The target is a hemerythrin-like domain-containing protein from Pseudomonadota, possibly a single domain of a longer chain. The site combines its N-terminal segment, made of loop and a short helical turn, with a helical surface near its C-terminus. The binder is an antibody Fv, numbered sequentially along each chain. All complexes described here are models, and the binding outcomes are predictions drawn from them, not measurements.

Target sequence: MAYFTWSEELRVGNSFIDSDHQKLISLVNRLHDAMAQGHGKDILGKIFDELIRYTREHFTREEEHMQKIRYADFAAHKQEHDKLIKDVVDLQSKFNAGNGMLSVQVSGFLRNWLVNHIMKTDTKLASALQAA

Starting antibody: VH: QVQLTESGPGLVAPSQSLSITCTVSGFSLTDNHMHWVRQPPGKGLEWLVVIYPDGSPKYNSALKSRLSISKDNSKSQVFLKMNSLQTDDTAMYYCARLLNEDYWGQGTTLTVSS VL: DIELTQSPATLSVTPGDSVSLSCRASQSVEVMLHWYQQKSHESPRLLIKYADTLESGIPSRFSGSGSGTDFTLSINSVETEDFGMYFCQQAKSSPLTFGGGTKLEIK

The two are predicted to dock like this:
Amino acid sequence: MAYFTWSEELRVGNSFIDSDHQKLISLVNRLHDAMAQGHGKDILGKIFDELIRYTREHFTREEEHMQKIRYADFAAHKQEHDKLIKDVVDLQSKFNAGNGMLSVQVSGFLRNWLVNHIMKTDTKLASALQAA
Amino acid sequence: QVQLTESGPGLVAPSQSLSITCTVSGFSLTDNHMHWVRQPPGKGLEWLVVIYPDGSPKYNSALKSRLSISKDNSKSQVFLKMNSLQTDDTAMYYCARLLNEDYWGQGTTLTVSS
Amino acid sequence: DIELTQSPATLSVTPGDSVSLSCRASQSVEVMLHWYQQKSHESPRLLIKYADTLESGIPSRFSGSGSGTDFTLSINSVETEDFGMYFCQQAKSSPLTFGGGTKLEIK
């Protein structure tokens, strides 16, 4: 039933960041399950919108904390955030256009999108926040 | 360039303790999960432990009573200790980063023999 | 612990053949299944993550599929450099576990 649940391999060690990641993963799972159950575009669209909204909120929380500690890699990390938002919005547009995307392609994209961000950039941020 | 290098005692008598060190360059221990994995000669891989960026560990429960992991972020070193060695602890011991571009050391051989 | 059973234990093939390696989990690992290659006297190397996603730098002749309990690694047109051991590994639950391996050898 669940496509991809949060596990300790994705832990970064910061409580709000790990909590936000668990919520994001749960939203990816909700979208996957709704697609697998054949739910209509309205339900899928609402879940997708919530995923994008929560992603923006999560990135805003990280950016505010980065500014507070004068995080050295702020510009690079924010650039990554801006790219990730663009990528998921582009995915939503392709999905809404109905161009034959399979649910596994959508879920795989979102999984890789999350895992790459978590393990490449958020582990570093979590470490910097702990040291501050 | 990323490099992981294990160093350890090579040969140890039964009932003694193992201490091995993984020295890392090319990435920070404060940003990465670090794992120990062993491989007995001619056999498969067995996961031992992970140490998270914040220093907390998670051990393979089958070995937890004998294992201890720690790290020194400033020296870029991860330390594995295993007590009460037996001959079936003979293996190649690897340190590794496993996800998001994996990196493995070349391994260090431990032989437990009298 | 989640056991991973790999089959066959050995595959003997000629370069240019296409092959599939099987990994079966004792319980669902969702898509949290990774594939590694280990050549003789070398450390393991990640090939496929999350069942189907090719790791950077891995040739496109490698592919993965499956979810839940049944997984497949496929090599389209085996090259001489592909001979060695292949292991699956689950990351769904602790302890992380590896399969026993499939040896890919020249016929």
């Amino acid at each position: 039933m669940a496509y991809f649940t949060w596990s300790e391999e994705l832990r970064v060690g910061n409580s709000f960041i790990d909590s936000d990641h668990q919520k994001l993963i749960s939203l990816v799972n909700r979208l996957h399950d709704a697609m697998a159950q054949g739910h209509g575009k309205d339900i899928l669209g609402k879940i997708f919108d919530e995923l994008i909204r929560y992603t923006r909120e999560h990135f805003t929380r990280e950016e505010e904390h980065m500014q507070k500690i004068r995080y050295a890699d702020f510009a690079a990390h924010k650039q990554e955030h801006d790219k990730l938002i663009k990528d998921v919005v582009d995915l939503q547009s392709k999905f809404n256009a109905g161009n034959g995307m399979l649910s596994v392609q959508v879920s795989g994209f979102l999984r890789n999108w999350l895992v790459n961000h978590i393990m490449k950039t958020d582990t570093k941020l979590a470490s910097a926040l702990q040291a501050a | 360039q990323v490099q992981l290098t294990e160093s350890g005692p090579g040969l140890v008598a039964p009932s003694q303790s193992l201490s091995i060190t993984c020295t890392v360059s090319g990435f920070s221990l404060t940003d990465n999960h670090m794992h120990w994995v062993r491989q007995p000669p001619g056999k498969g891989l067995e996961w031992l432990v992970v140490i998270y960026p914040d220093g907390s560990p998670k051990y393979n429960s089958a070995l937890k009573s004998r294992l201890s992991i720690s790290k020194d972020n400033s020296k870029s070193q991860v330390f594995l200790k295993m007590n009460s060695l037996q001959t079936d602890d003979t293996a190649m011991y690897y340190c590794a980063r496993l996800l998001n571009e994996d990196y493995w050391g070349q391994g260090t051989t431990l032989t437990v023999s009298s | 612990d989640i056991e991973l059973t790999q089959s066959p234990a050995t595959l003997s093939v000629t370069p240019g053949d296409s092959v599939s390696l099987s990994c079966r989990a004792s319980q669902s690992v969702e898509v949290m299944l990774h594939w590694y290659q280990q050549k003789s006297h070398e450390s393991p190397r990640l090939l496929i993550k999350y069942a189907d996603t090719l790791e950077s730098g891995i040739p496109s002749r490698f592919s993965g599929s499956g979810s839940g309990t049944d997984f497949t690694l496929s090599i389209n047109s085996v090259e001489t450099e592909d001979f060695g051991m292949y292991f699956c590994q689950q990351a769904k639950s602790s302890p992380l576990t590896f399969g026993g391996g499939t040896k890919l050898e020249i016929k």

At the start, the heavy chain meets the target around Glu8, Glu9 and Arg11, and from Met119 to Ser127. The light chain covers the target's Ala2 to Thr5 and reaches Glu9, Arg111, Asn112 and Val115. Each variant is built on the best design so far, the incumbent, and compared with it.

The first swap is heavy D54F, in CDR-H2, where Asp54 forms a salt bridge with the target's Arg11. The model returns greatly impaired binding. Phe54 lies against Arg11, Val12 and Gly13, but the salt bridge is gone, and heavy Tyr52 and Ser56 also lose touch with Arg11. In this setting, the new packing apparently cannot repay those losses. The starting design stays.

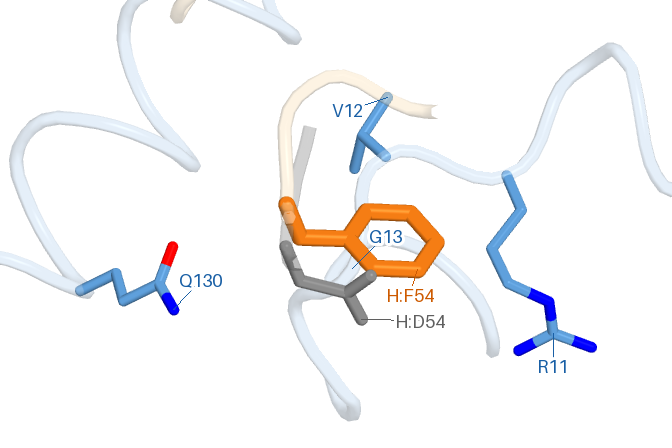
Heavy D54F beside the target's Arg11, Val12 and Gly13, with the old side chain in gray, the new one in orange and target residues in blue. These views use one predicted model apiece and draw its polar contacts as dashes; the discussion ignores those that don't recur across predictions.

Next comes heavy N100F with light M32Q/L96Y. Asn100, in CDR-H3, rests on the target's Met119 and Lys120. Met32 only grazes Phe4, Thr5, Ser7 and Glu9, and Leu96 has no stable contact. Predicted binding moves upward. Phe100 packs against Asn116 and Lys120, Gln32 settles on Phe4, and Tyr96 hydrogen-bonds to the backbone of Glu9. Light His34 and Ala91 also engage Glu9. A closer fit around that glutamate may explain the gain, though no single swap can be credited. All three enter the incumbent.

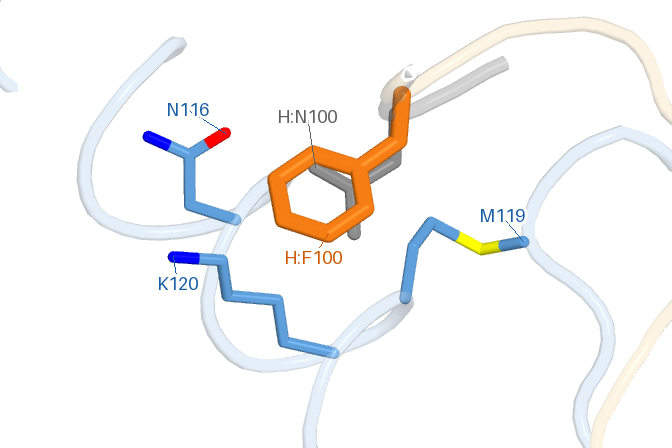
Heavy N100F with the target's Asn116, Met119 and Lys120.

Heavy D31H/F100S is then paired with light K92A. Asp31 packs against the target's Lys124 and bonds through its backbone to Thr123, Phe100 lies on Asn116 and Lys120, and Lys92 hydrogen-bonds along Thr5, Trp6 and Ser7. This variant is flagged as probably far looser than the incumbent. The model cannot place it reliably, so there are no new contacts to read. Weakening several separate footholds at once may be too much, and the swaps are dropped.

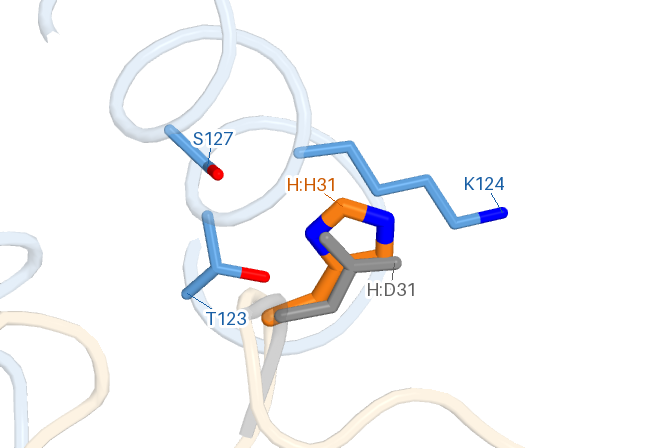
Heavy D31H near the target's Thr123, Lys124 and Ser127.

In heavy S56D/F100E with light T53S, the outgoing Ser56 and Thr53 hydrogen-bond to the target's Arg11 and Arg111, respectively, while Phe100 again gives up its place on Asn116 and Lys120. Swapped into the incumbent, these changes sharply impair predicted binding. Yet Asp56 gains a salt bridge to Arg11, Ser53 keeps its bond, and Glu100 touches Asn116, Met119 and Lys120. The contacts do not explain the decline, although stripping water from a carboxylate beside Met119 could be costly. The incumbent stands.

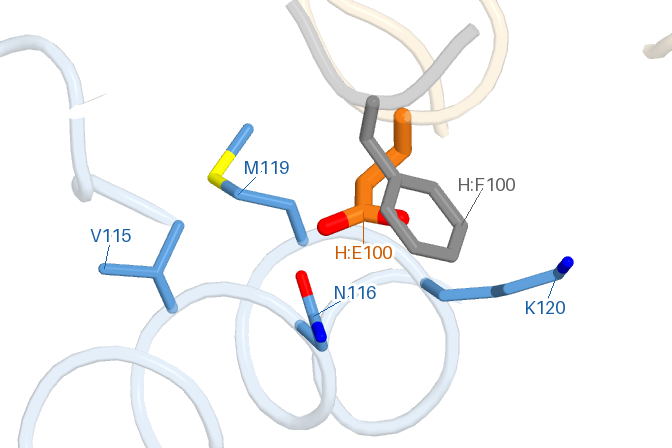
Heavy F100E among the target's Val115, Asn116, Met119 and Lys120.

Heavy L99F/F100Q with light Y96F changes Phe100 along with two neighbors of the target's Glu9: Leu99 packs against it, and Tyr96 bonds to its backbone. The combination is predicted to weaken binding. Both new phenylalanines touch Glu9, and Gln100 bonds to the backbone of Met119. Without a hydroxyl, however, Phe96 cannot make tyrosine's hydrogen bond, and light Ala91 loses its packing on Glu9. Less polar surroundings may suit the glutamate poorly, though Gln100 could contribute too. None of the swaps is kept.

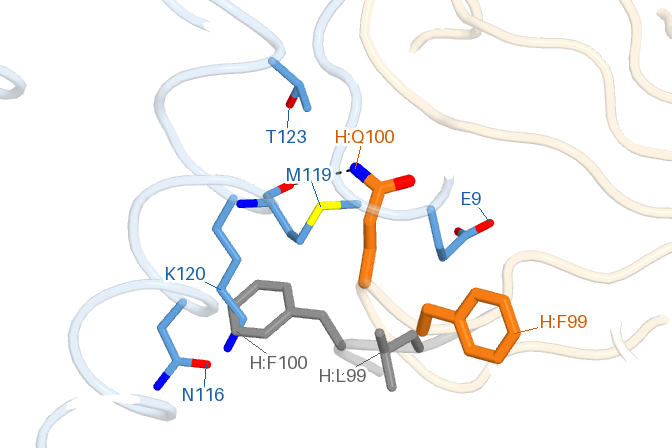
Heavy L99F/F100Q with the target's Glu9, Asn116, Met119 and Lys120.

Light A91L enlarges a CDR-L3 residue that packs against the target's Glu9 and hydrogen-bonds through its backbone to Ser7. The variant shows better binding in the model. Leu91 keeps both interactions, but Glu9 changes partners, leaving light His34 and Tyr50 for hydrogen bonds with heavy His33 and His35. The bulkier side chain plausibly fills space and steers the glutamate toward the heavy chain. Leu91 joins the incumbent.

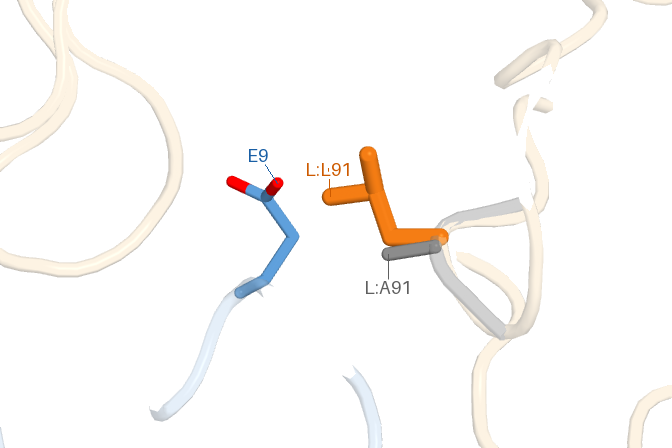
Light A91L next to the target's Glu9.

Heavy H35K is tried with light E30M. His35 now hydrogen-bonds to the target's Glu9, while Glu30, in CDR-L1, lies along Ala2 to Thr5 and bonds to both the side chain and backbone of Thr5. The modeled result is much poorer binding. Lys35 makes no lasting contact, despite a charge that might seem ideal for Glu9. Met30 preserves the packing but not the bonds to Thr5. Lost hydrogen bonding at either place could be responsible, and both swaps are discarded.

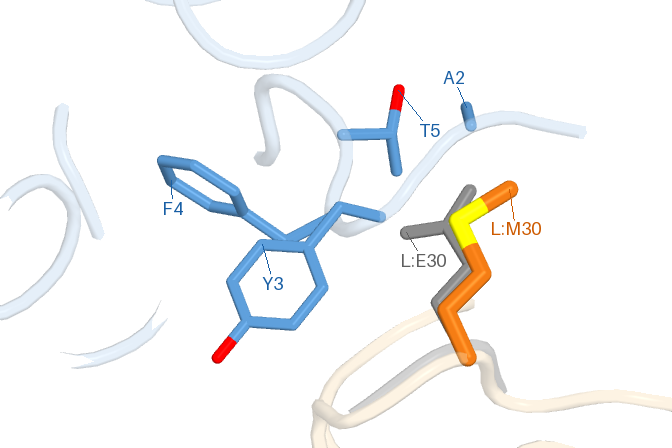
Light E30M along the target's Ala2, Tyr3, Phe4 and Thr5.

The next variant carries heavy Y52F/F100L and light T53P. In the incumbent, Tyr52 packs against the target's Glu8 and bonds to Glu9, Phe100 has shifted onto Val115 and Met119, and Thr53 bonds to Arg111. Predicted binding falls steeply. Phe52 touches Glu8 and Arg11 without bonding to Glu9, and Leu100 sits on Met119 and Lys120. Pro53 hardly reaches Arg111, and neighboring light Asp52 loses its salt bridge to that arginine. The loss of polar partners for Glu9 and Arg111 is a likely cause. The incumbent is retained.

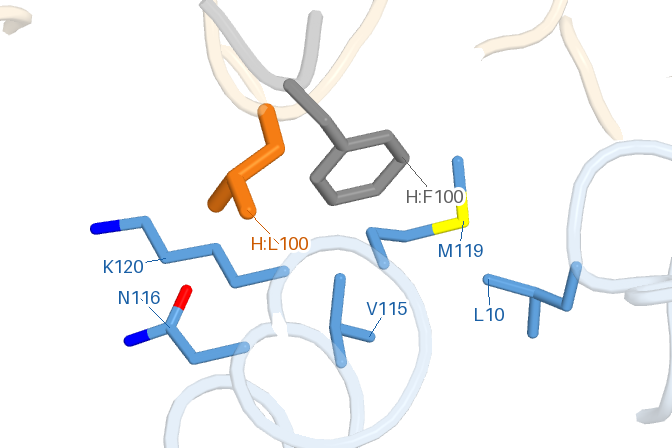
Heavy F100L near the target's Val115, Asn116, Met119 and Lys120.

Heavy E101L replaces a CDR-H3 residue that makes no consistent contact with the target. The prediction is far looser binding than the incumbent's. Leu101 does not engage the target either, but contacts change elsewhere: heavy Thr30 loses its hydrogen bonds to Ser127, and the partners of Glu9 are reshuffled. Glu101 may support the loop's shape or the local charge balance, though direct contacts cannot settle this. The glutamate stays.

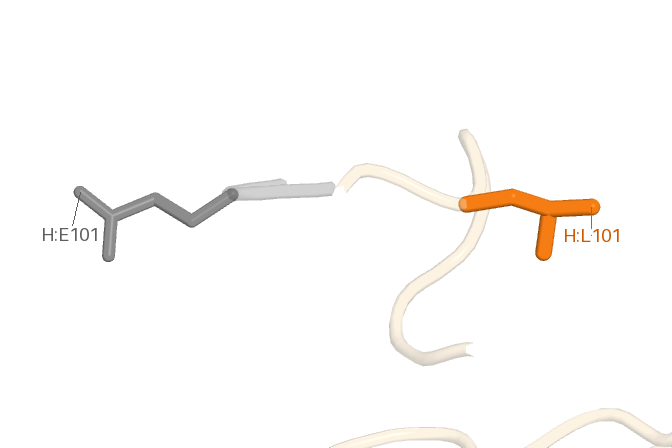
Heavy E101L, with the old binder laid onto the new pose and no target residue close enough to draw.

Heavy S56A accompanies light Y50F/D52L. Ser56 by now only brushes the target's Arg11. In CDR-L2, Tyr50 packs against Arg111 and Val115, and Asp52 forms a salt bridge with Arg111. Together the swaps severely impair computed binding. Ala56 and Phe50 behave much like their predecessors, whereas Leu52 has no stable contact. The missing salt bridge is the leading suspect, since leucine offers nothing to an arginine's charge. The variant is set aside.

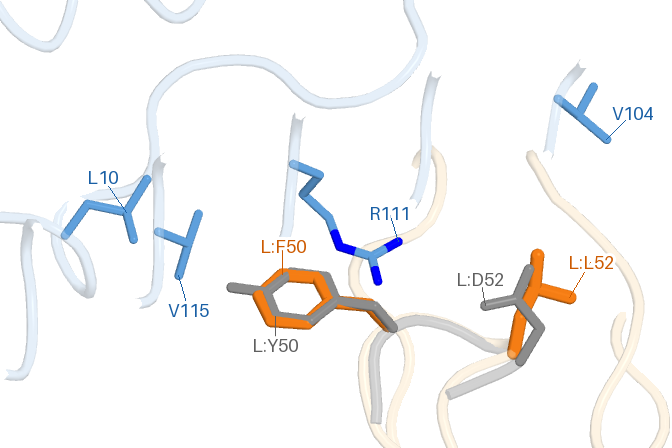
Light Y50F/D52L with the target's Arg111 and Val115.

Heavy S56G, on its own, removes the side chain that brushes the target's Arg11. It leaves predicted binding essentially unchanged. Gly56 remains at the fringe of the arginine, and heavy His33 loses its bond to Glu9 at no evident cost. The serine seems to contribute little here, which strengthens the suspicion about light D52L in the previous variant. With nothing gained, Ser56 stays.

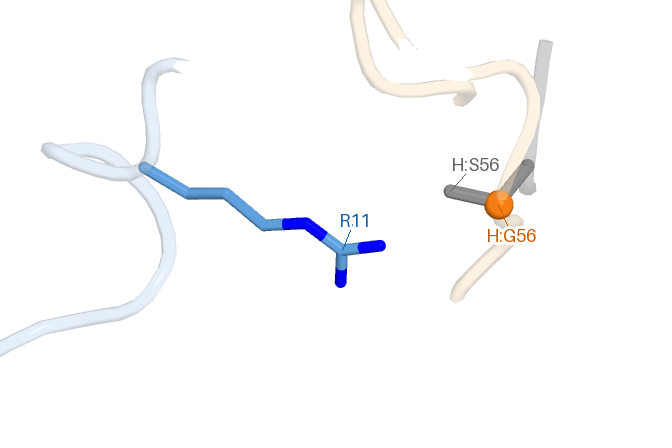
Heavy S56G near the target's Arg11.

Heavy P53A/D54F changes adjacent CDR-H2 residues. Pro53 has no regular contact with the target, and Asp54 still holds its salt bridge to Arg11. This variant shows better predicted binding. Phe54 covers Arg11, Val12 and Gly13, just as it did when D54F alone fared so badly, while Ala53 stays out of contact. Heavy Tyr52 gains packing on Glu9, and His33 bonds to that residue's backbone instead of its side chain. Removing proline may let the loop seat the ring more comfortably, but the swaps adopted since the first attempt could also account for the reversal. Both changes are carried forward.

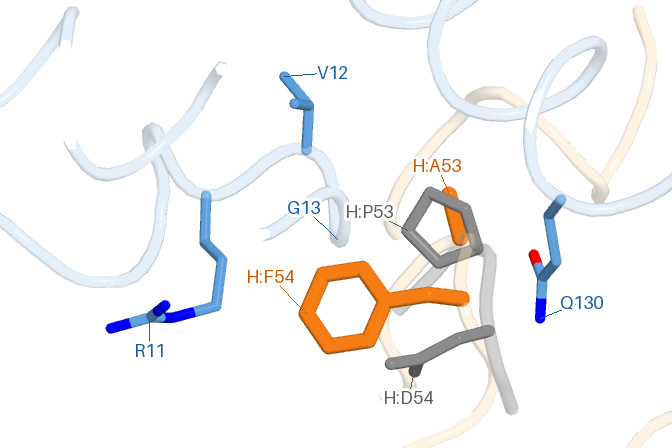
Heavy P53A/D54F beside the target's Arg11, Val12 and Gly13.

Heavy F100V with light E30Q alters the phenylalanine on the target's Val115 and Met119 and the glutamate bonded to Thr5. The model reports largely unaltered binding. Val100 packs against Met119 and Lys120, and Gln30 keeps the hydrogen bonds to Thr5 that methionine could not make. This suggests that light position 30 needs hydrogen bonding more than charge, and that a smaller hydrophobic residue can serve at heavy position 100. The incumbent is unchanged.

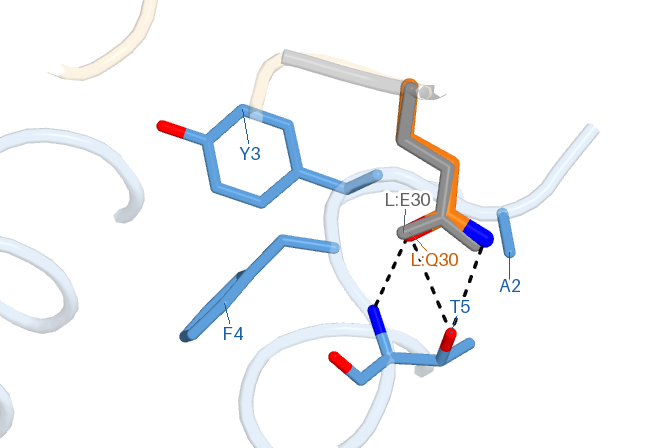
Light E30Q along the target's Ala2, Tyr3, Phe4 and Thr5.

Heavy F54S puts a small polar side chain in place of the ring covering the target's Arg11, Val12 and Gly13. Predicted binding drops sharply, and no trustworthy pose emerges. Serine offers neither phenylalanine's broad surface nor aspartate's charge, so it probably leaves this loop of the target without an anchor. Phe54 is kept.

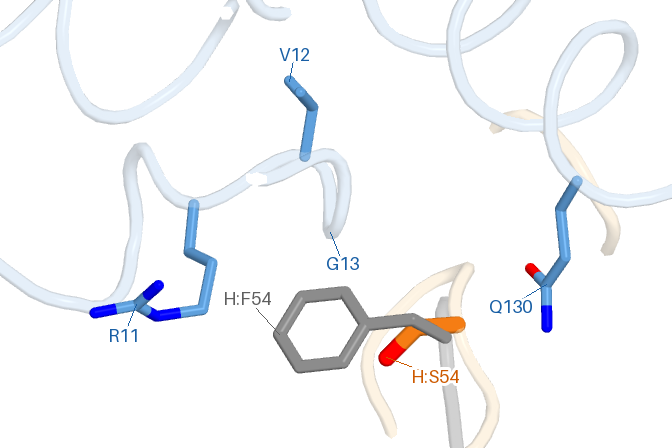
Heavy F54S with the target's Arg11, Val12 and Gly13.

Heavy F100M is combined with light Y50F. Phe100 packs against the target's Val115 and Met119, and Tyr50 against Arg111 and Val115. The variant is probably indistinguishable from the incumbent in binding. Met100 spreads over Val115, Asn116, Met119 and Lys120, and Phe50 reproduces the tyrosine's packing. Touching more residues evidently need not help, and the hydroxyl of Tyr50 appears dispensable. Neither swap is adopted.

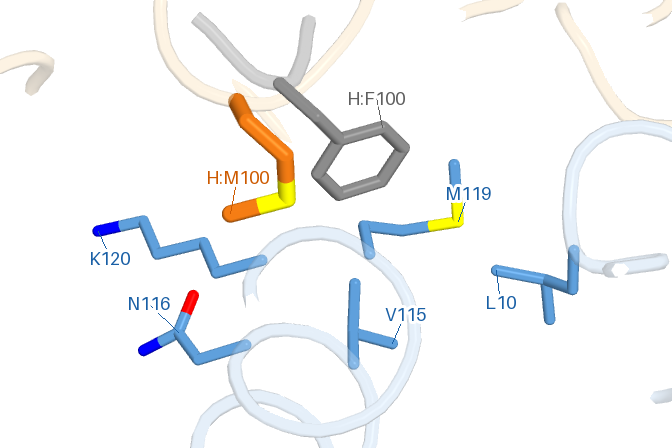
Heavy F100M among the target's Val115, Asn116, Met119 and Lys120.

The best design overall carries heavy P53A/D54F/N100F and light M32Q/A91L/L96Y. It is predicted to bind far better than the starting antibody, and its interface is modeled with confidence.

Final antibody: VH: QVQLTESGPGLVAPSQSLSITCTVSGFSLTDNHMHWVRQPPGKGLEWLVVIYAFGSPKYNSALKSRLSISKDNSKSQVFLKMNSLQTDDTAMYYCARLLFEDYWGQGTTLTVSS VL: DIELTQSPATLSVTPGDSVSLSCRASQSVEVQLHWYQQKSHESPRLLIKYADTLESGIPSRFSGSGSGTDFTLSINSVETEDFGMYFCQQLKSSPYTFGGGTKLEIK

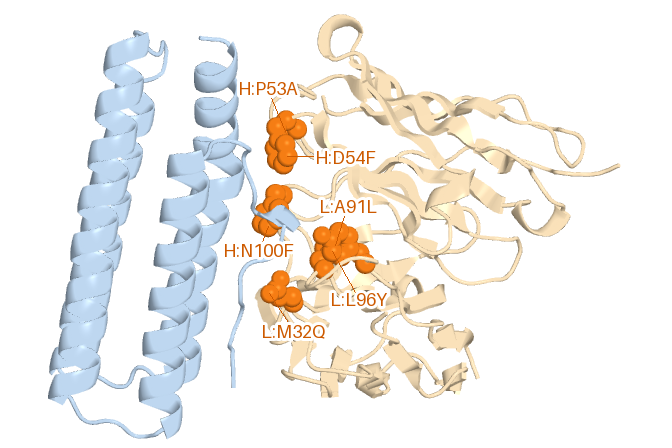
The whole final complex, with the target in pale blue, the binder in pale orange and side chains that differ from the start as orange spheres.

For this target, the predictions favor surrounding Glu9 with hydrogen-bonding side chains, here heavy His35, heavy Tyr52 and light Tyr96, with a leucine nearby at light position 91. The target's N-terminal residues suit a polar partner for Thr5, either glutamate or glutamine at light position 30, with light Gln32 against Phe4. Arg111 is best met by light Asp52 and a hydroxyl at light position 53, alongside an aromatic ring at light position 50.

On the target's Arg11 to Gly13 loop, the models favor phenylalanine at heavy position 54, though it succeeds only in the later background that includes Ala53. The surface around Met119 accepts phenylalanine, methionine or valine at heavy position 100. The leucine and polar replacements tried there come only in losing combinations, so their own effects remain uncertain. Heavy Thr30 and Asp31 hold the edge at Thr123, Lys124 and Ser127.

The predictions argue against removing the polar partners of Glu9, Thr5 and Arg111, shrinking heavy Phe54 to serine, or counting on an added opposite charge to help. They also caution against treating a residue such as heavy Glu101 as free to change merely because it does not touch the target.